Scientist: The target is an N-acetyltransferase from Actinomycetes: MSVSVREAPERKRFEVLVDDQVVGFAVYHVEDGRGAIPHTEVDPAHGGRGLASELVHTVLERARQREELILPYCPFVAAYIRKHSEYLDLVPIEERDTFGLSAVS

The starting binder is a nanobody, numbered sequentially along its chain: DVQLVESGGGLVQPGGSLRLSCAYSGSISKVFIVDWYRQAPGKERELVAGILYDERTGADSTNYADSVKGRFTISRDSAKNTVYLQMNSLKPEDTAVYYCNAILRARGRLGEYWGQGTQVTVSS

What does the site look like?

Colleague: It is a stretch of strands and loops, with hydrophobic side chains surrounded by charges. Binder Phe32, Ile33, Ile103 and Leu110 gather around target Phe25. Binder Asp35 pairs with target Arg13, while binder Arg56, Arg105 and Arg109 pair with target Glu31, Glu41 and Asp43, respectively. All structures and outcomes here are computed predictions about the interface, untested by experiment.

Scientist: Each step builds on the best design so far, the incumbent. What does Asp35Thr do in CDR1, where the aspartate forms that salt bridge with target Arg13?

Colleague: It scores far below the start, and no reliable binding arrangement is predicted. Threonine can hydrogen-bond but has no charge, so the likely cost is leaving target Arg13 without its negative partner.

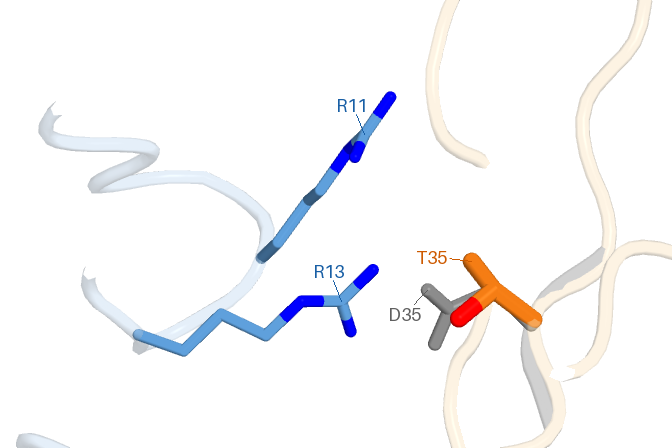
Asp35Thr overlaid on the earlier pose, with the old side chain gray, the new one orange, and target Arg11 and Arg13 blue. The close-ups each come from a single predicted structure, whose polar contacts are dashed; only those that persist from model to model count as bonds in the text.

Scientist: And Asp35Ser + Gly108Arg? This alters the same aspartate and a CDR3 glycine that grazes target Asp43 and Pro44.

Colleague: The pair also scores far below the start, with its placement uncertain. That fits a need for negative charge at binder position 35, though the bulky new arginine could contribute.

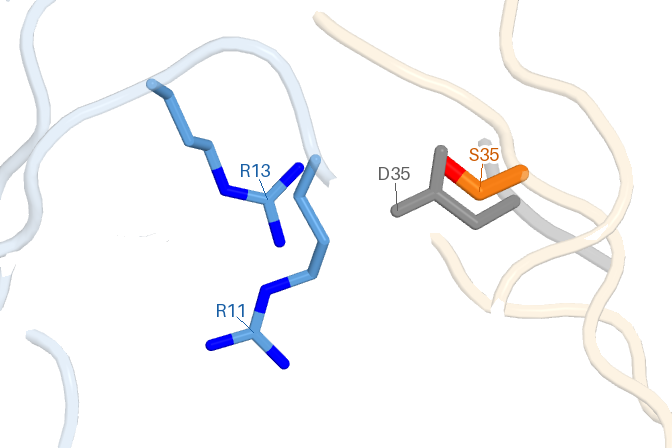
Asp35Ser beside target Arg11 and Arg13.

Scientist: What about Asp54Ser in CDR2? That aspartate only brushes target His29 and Pro38.

Colleague: It scores far below the incumbent. The model cannot place it with confidence, and such light starting contacts don't explain so large a drop.

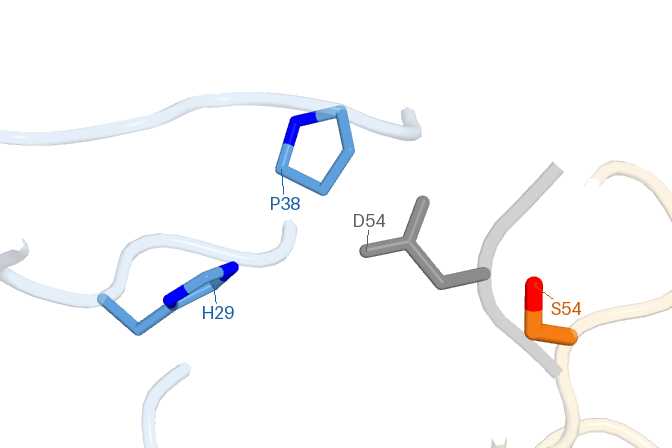
Asp54Ser with target His29 and Pro38.

Scientist: Nearby, binder Arg56 forms a salt bridge with target Glu31 and rests against Tyr73. How does Arg56Val fare?

Colleague: Its score falls far below the incumbent's, and no dependable complex emerges. Arginine offers both a positive tip and a long stem for packing. Short, neutral valine probably replaces neither.

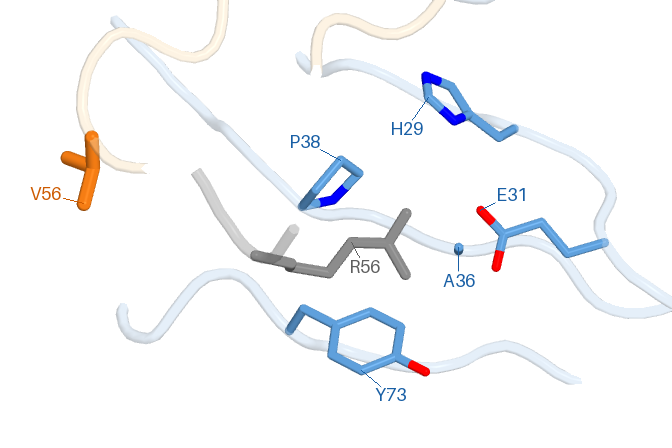
Arg56Val overlaid on the earlier pose, near target Glu31 and Tyr73.

Scientist: Take Phe32Leu + Leu52Ile. In CDR1, Phe32 lies against target Phe25 and Glu41; in CDR2, Leu52 meets target Val27.

Colleague: Together they score far below the incumbent, without a trustworthy docking position. Both positions stay hydrophobic, which suggests that shape matters. One change removes a flat ring and the other moves a branch closer to the backbone, and either could be responsible.

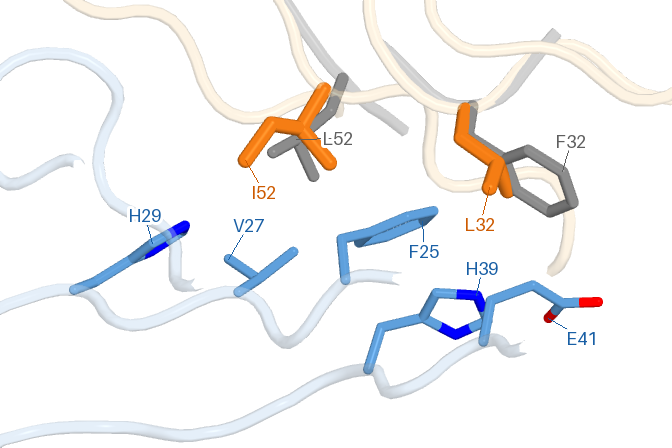
Phe32Leu + Leu52Ile overlaid on the earlier pose, near target Phe25, Val27 and Glu41.

Scientist: In CDR3, Ile103 contacts target Arg13 and Phe25, and Gly111 skims target Val22. What happens with Ile103Leu + Gly111Ser?

Colleague: That scores below the incumbent. Leu103 keeps target Phe25 but loses Arg13, and Ser111 has no consistent partner. Isoleucine's branching may fit better between those target residues, although replacing glycine could also restrict the loop.

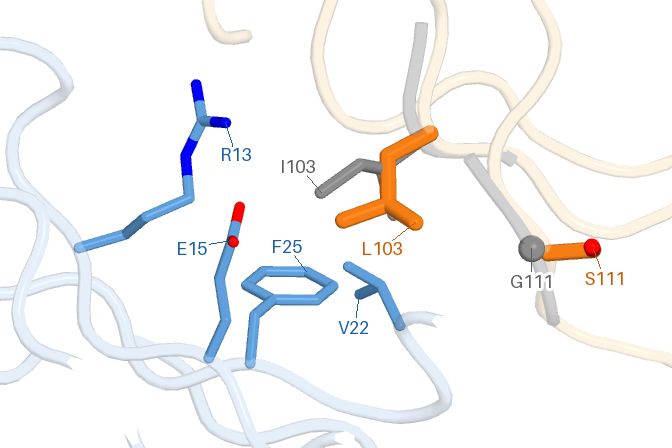
Ile103Leu + Gly111Ser with target Arg13, Glu15, Val22 and Phe25.

Scientist: Also in CDR3, Asn101 makes marginal contact with target Arg13. How about Asn101Tyr?

Colleague: It scores above the start and becomes the incumbent. Tyr101 lightly touches target Arg13, Glu15 and Val22, and binder Glu112 gains a hydrogen bond to the backbone of Val22. Since the tyrosine's own contacts are faint, the benefit may be indirect, with the larger side chain settling CDR3 against that strand.

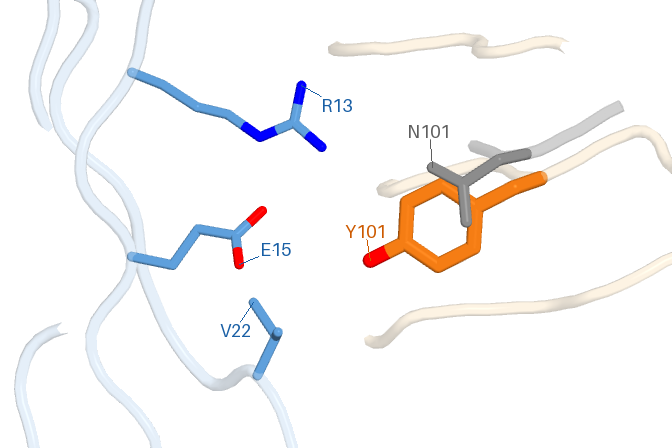
Asn101Tyr with target Arg13, Glu15 and Val22.

Scientist: With Tyr101 carried forward, the next step is Glu55Asn + Arg56Gly. Binder Glu55 has no regular target contact, while Arg56 engages target Glu31 and Tyr73.

Colleague: This scores far below the new incumbent, and its position on the target is unresolved. Losing the arginine is a plausible cause, as it was with valine. Glycine may also loosen CDR2, and the effect of Asn55 can't be separated out.

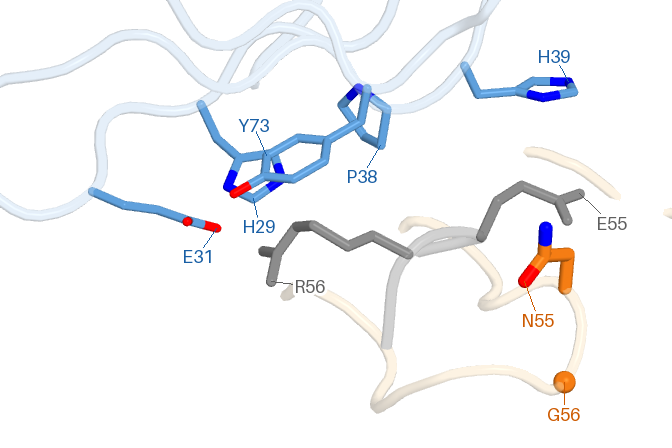
Glu55Asn + Arg56Gly overlaid on the earlier pose, near target His29, Glu31 and Tyr73.

Scientist: Binder Ile33 sits against target Arg13 and Phe25. What does Ile33Thr give?

Colleague: A score below the incumbent's. Thr33 retains only a glancing contact with Arg13 and no longer reaches Phe25. A smaller, more polar side chain presumably covers the aromatic ring and the arginine's stem less well.

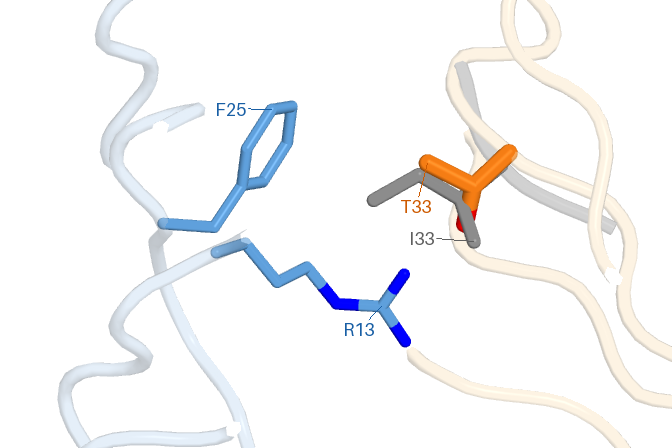
Ile33Thr beside target Arg13 and Phe25.

Scientist: What about Arg105Lys, at the CDR3 residue that forms a salt bridge with target Glu41?

Colleague: The variant scores far below the incumbent, with no convincing bound arrangement. Lysine keeps the positive charge, so charge alone seems insufficient. Arginine's extra reach, or its flat tip that can donate paired hydrogen bonds to a carboxylate, may be what counts.

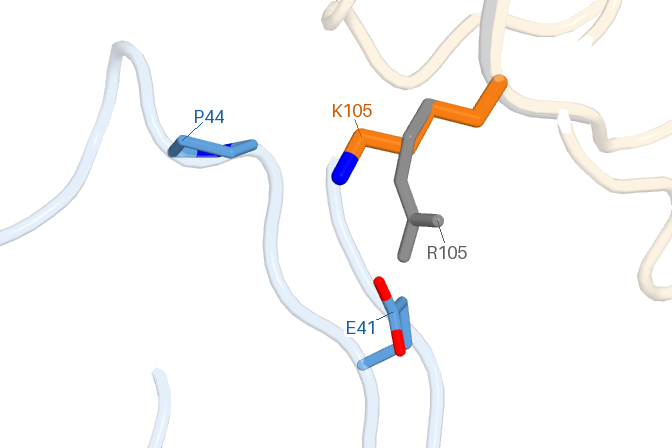
Arg105Lys overlaid on the earlier pose, near target Glu41 and Pro44.

Scientist: And Gly108Ala, where the binder's glycine grazes target Asp43 and Pro44?

Colleague: It scores about level with the incumbent, so glycine stays. Alanine makes the same light contacts. There appears to be room for a methyl group, but little for it to gain.

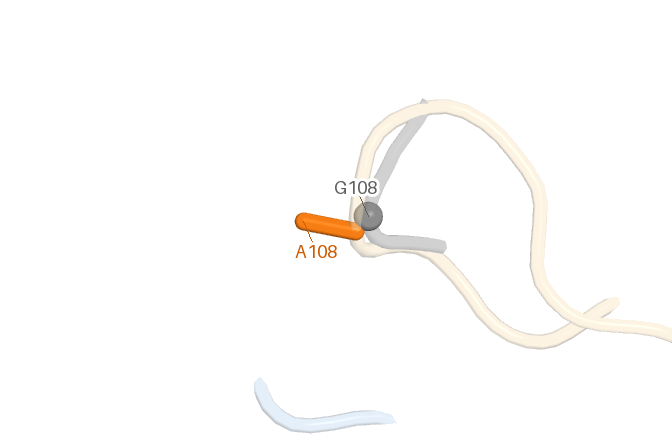
Gly108Ala, with no target residue close enough to be drawn.

Scientist: Next is Asp54Ser + Leu110Val. In this incumbent, binder Asp54 hydrogen-bonds to target His29 and lies near the like-charged Glu31. Binder Leu110 nestles against target Val23, Glu41 and Asp43, with a backbone hydrogen bond to Asp43.

Colleague: The combination scores far below the incumbent and can't be reliably placed. Valine might underfill the leucine's space. However, Asp54Ser alone already causes a large drop in the starting design, so this says little about valine itself.

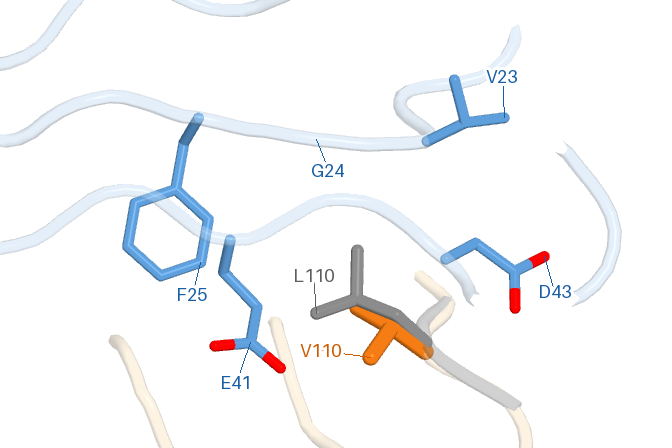
Leu110Val overlaid on the earlier pose, near target Val23, Phe25, Glu41 and Asp43.

Scientist: How about Asp54Ser + Arg109Met? Besides that aspartate's bond to target His29, this involves a CDR3 arginine that lies against target Asp43 and Ala45 and forms a salt bridge with Asp43.

Colleague: Again the score is far below the incumbent's, and the binding geometry is uncertain. Methionine cannot form the salt bridge, but Asp54Ser confounds the comparison. Every variant carrying that serine drops sharply, perhaps because the aspartate supports the shape of CDR2 or its contact with target His29.

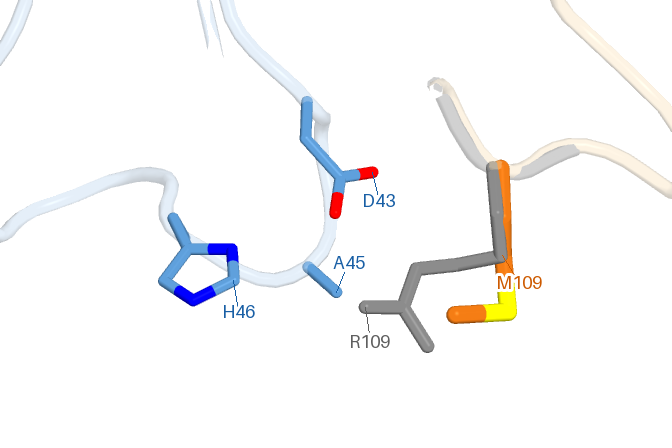
Arg109Met overlaid on the earlier pose, near target Asp43, Ala45 and His46.

Scientist: Consider Arg105Asn + Glu112Ala. Binder Arg105 pairs with target Glu41, and binder Glu112 touches target Val22 and hydrogen-bonds to its backbone.

Colleague: Those changes score far below the incumbent, leaving no credible model of the complex. Asparagine lacks the charge for the salt bridge, and alanine's side chain cannot hydrogen-bond. Given the lysine result, losing Arg105 could be enough, so the importance of Glu112 remains open.

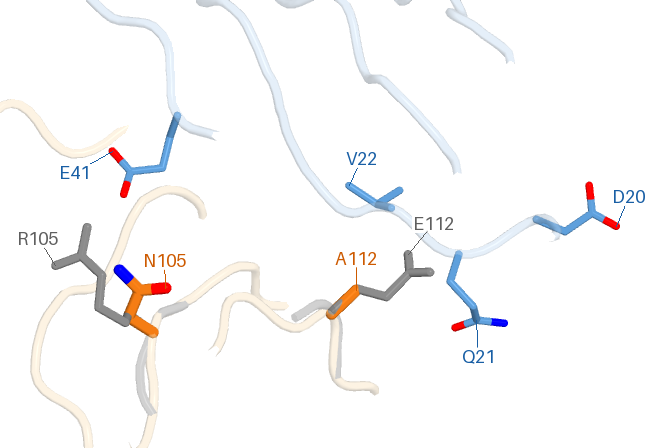
Arg105Asn + Glu112Ala overlaid on the earlier pose, near target Val22 and Glu41.

Scientist: What does Arg109Lys do, replacing the arginine that pairs with target Asp43 and leans on Ala45?

Colleague: It scores far below the incumbent. Lys109 only skims Asp43, without the salt bridge or the Ala45 contact, and binder Leu110 loses its backbone hydrogen bond to Asp43. The arginine probably holds this part of CDR3 in place, so replacing it costs a neighbor's interaction too.

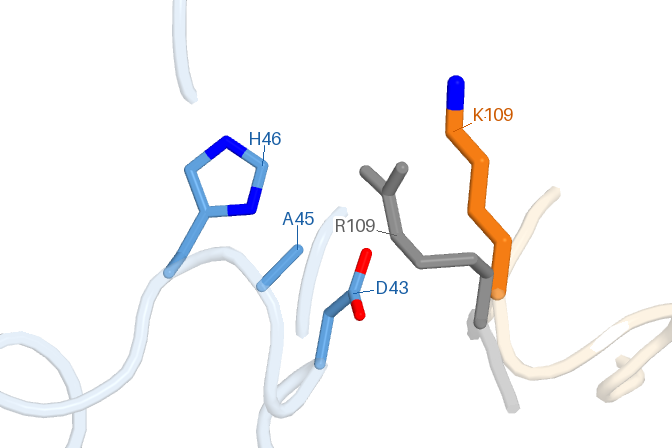
Arg109Lys with target Asp43, Ala45 and His46.

Scientist: Back in CDR1, where Ile33 contacts target Arg13 and Phe25, how does Ile33Val do?

Colleague: Valine scores below the incumbent. It still rests on Arg13 but loses Phe25. Because valine is hydrophobic and threonine loses the same contact, insufficient reach looks like their shared problem.

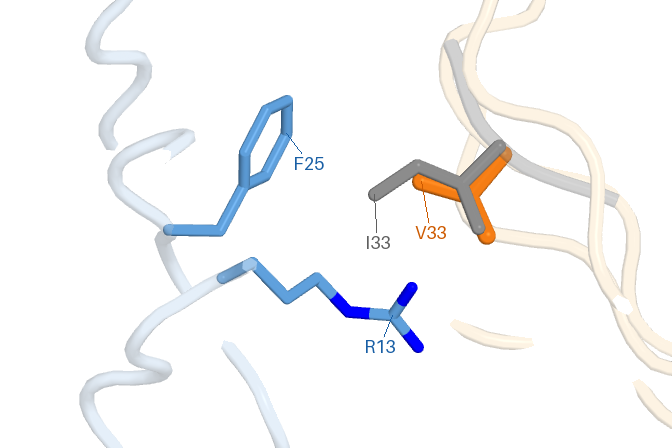
Ile33Val beside target Arg13 and Phe25.

Scientist: And Ile33Phe + Leu52Tyr? The isoleucine touches target Arg13 and Phe25, and the leucine touches target Val27.

Colleague: This pair scores above the incumbent and replaces it. Phe33 and Tyr52 keep the same partners as their predecessors. Elsewhere, binder Ile103 regains contact with target Arg13, and binder Leu110 trades target Val23 for Gly24. The broader rings may fill the interface better and shift CDR3 a little. That agrees with the results for smaller residues at position 33, but neither change is tested alone, so the credit belongs to the pair.

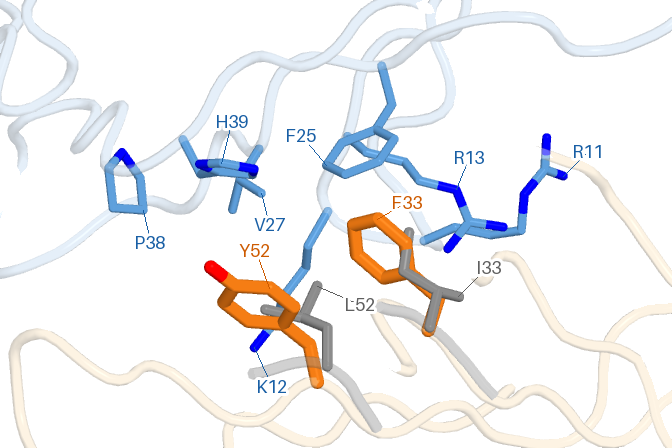
Ile33Phe + Leu52Tyr with target residues including Arg13, Phe25 and Val27.

Scientist: Which design comes out best overall?

Colleague: The one carrying Ile33Phe + Leu52Tyr + Asn101Tyr. It scores far above the start, and its interface is predicted with confidence. Its sequence is: DVQLVESGGGLVQPGGSLRLSCAYSGSISKVFFVDWYRQAPGKERELVAGIYYDERTGADSTNYADSVKGRFTISRDSAKNTVYLQMNSLKPEDTAVYYCYAILRARGRLGEYWGQGTQVTVSS

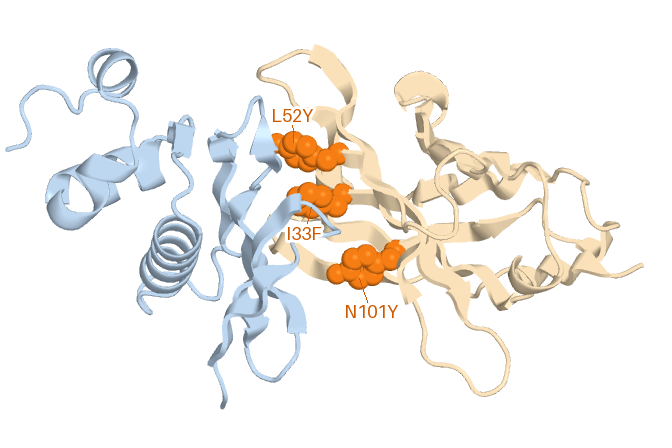
The whole final complex, with the target pale blue, the binder pale orange, and side chains that differ from the start as orange spheres.

Scientist: So what does this target want from a binder?

Colleague: The predictions favor substantial hydrophobic side chains over its strands. Binder Phe32, Phe33, Ile103 and Leu110 surround target Phe25, and binder Tyr52 covers target Val27. Tyrosine is also favored at binder position 101, possibly by helping Glu112 reach the backbone of target Val22.

Around that core, they favor specific charged partners: binder Asp35 for target Arg13, and binder arginines at 56, 105 and 109 for target Glu31, Glu41 and Asp43. Binder Asp54, beside target His29, is worth keeping despite the like charge nearby. The framework adds contacts with target Glu10, Arg11 and Lys12, though no step tests them.

The predictions argue against neutralizing those salt bridges, putting serine at binder position 54, or shrinking position 33. They also caution against trusting a change because it looks conservative: lysine preserves the charge at binder positions 105 and 109, yet scores far below arginine at both.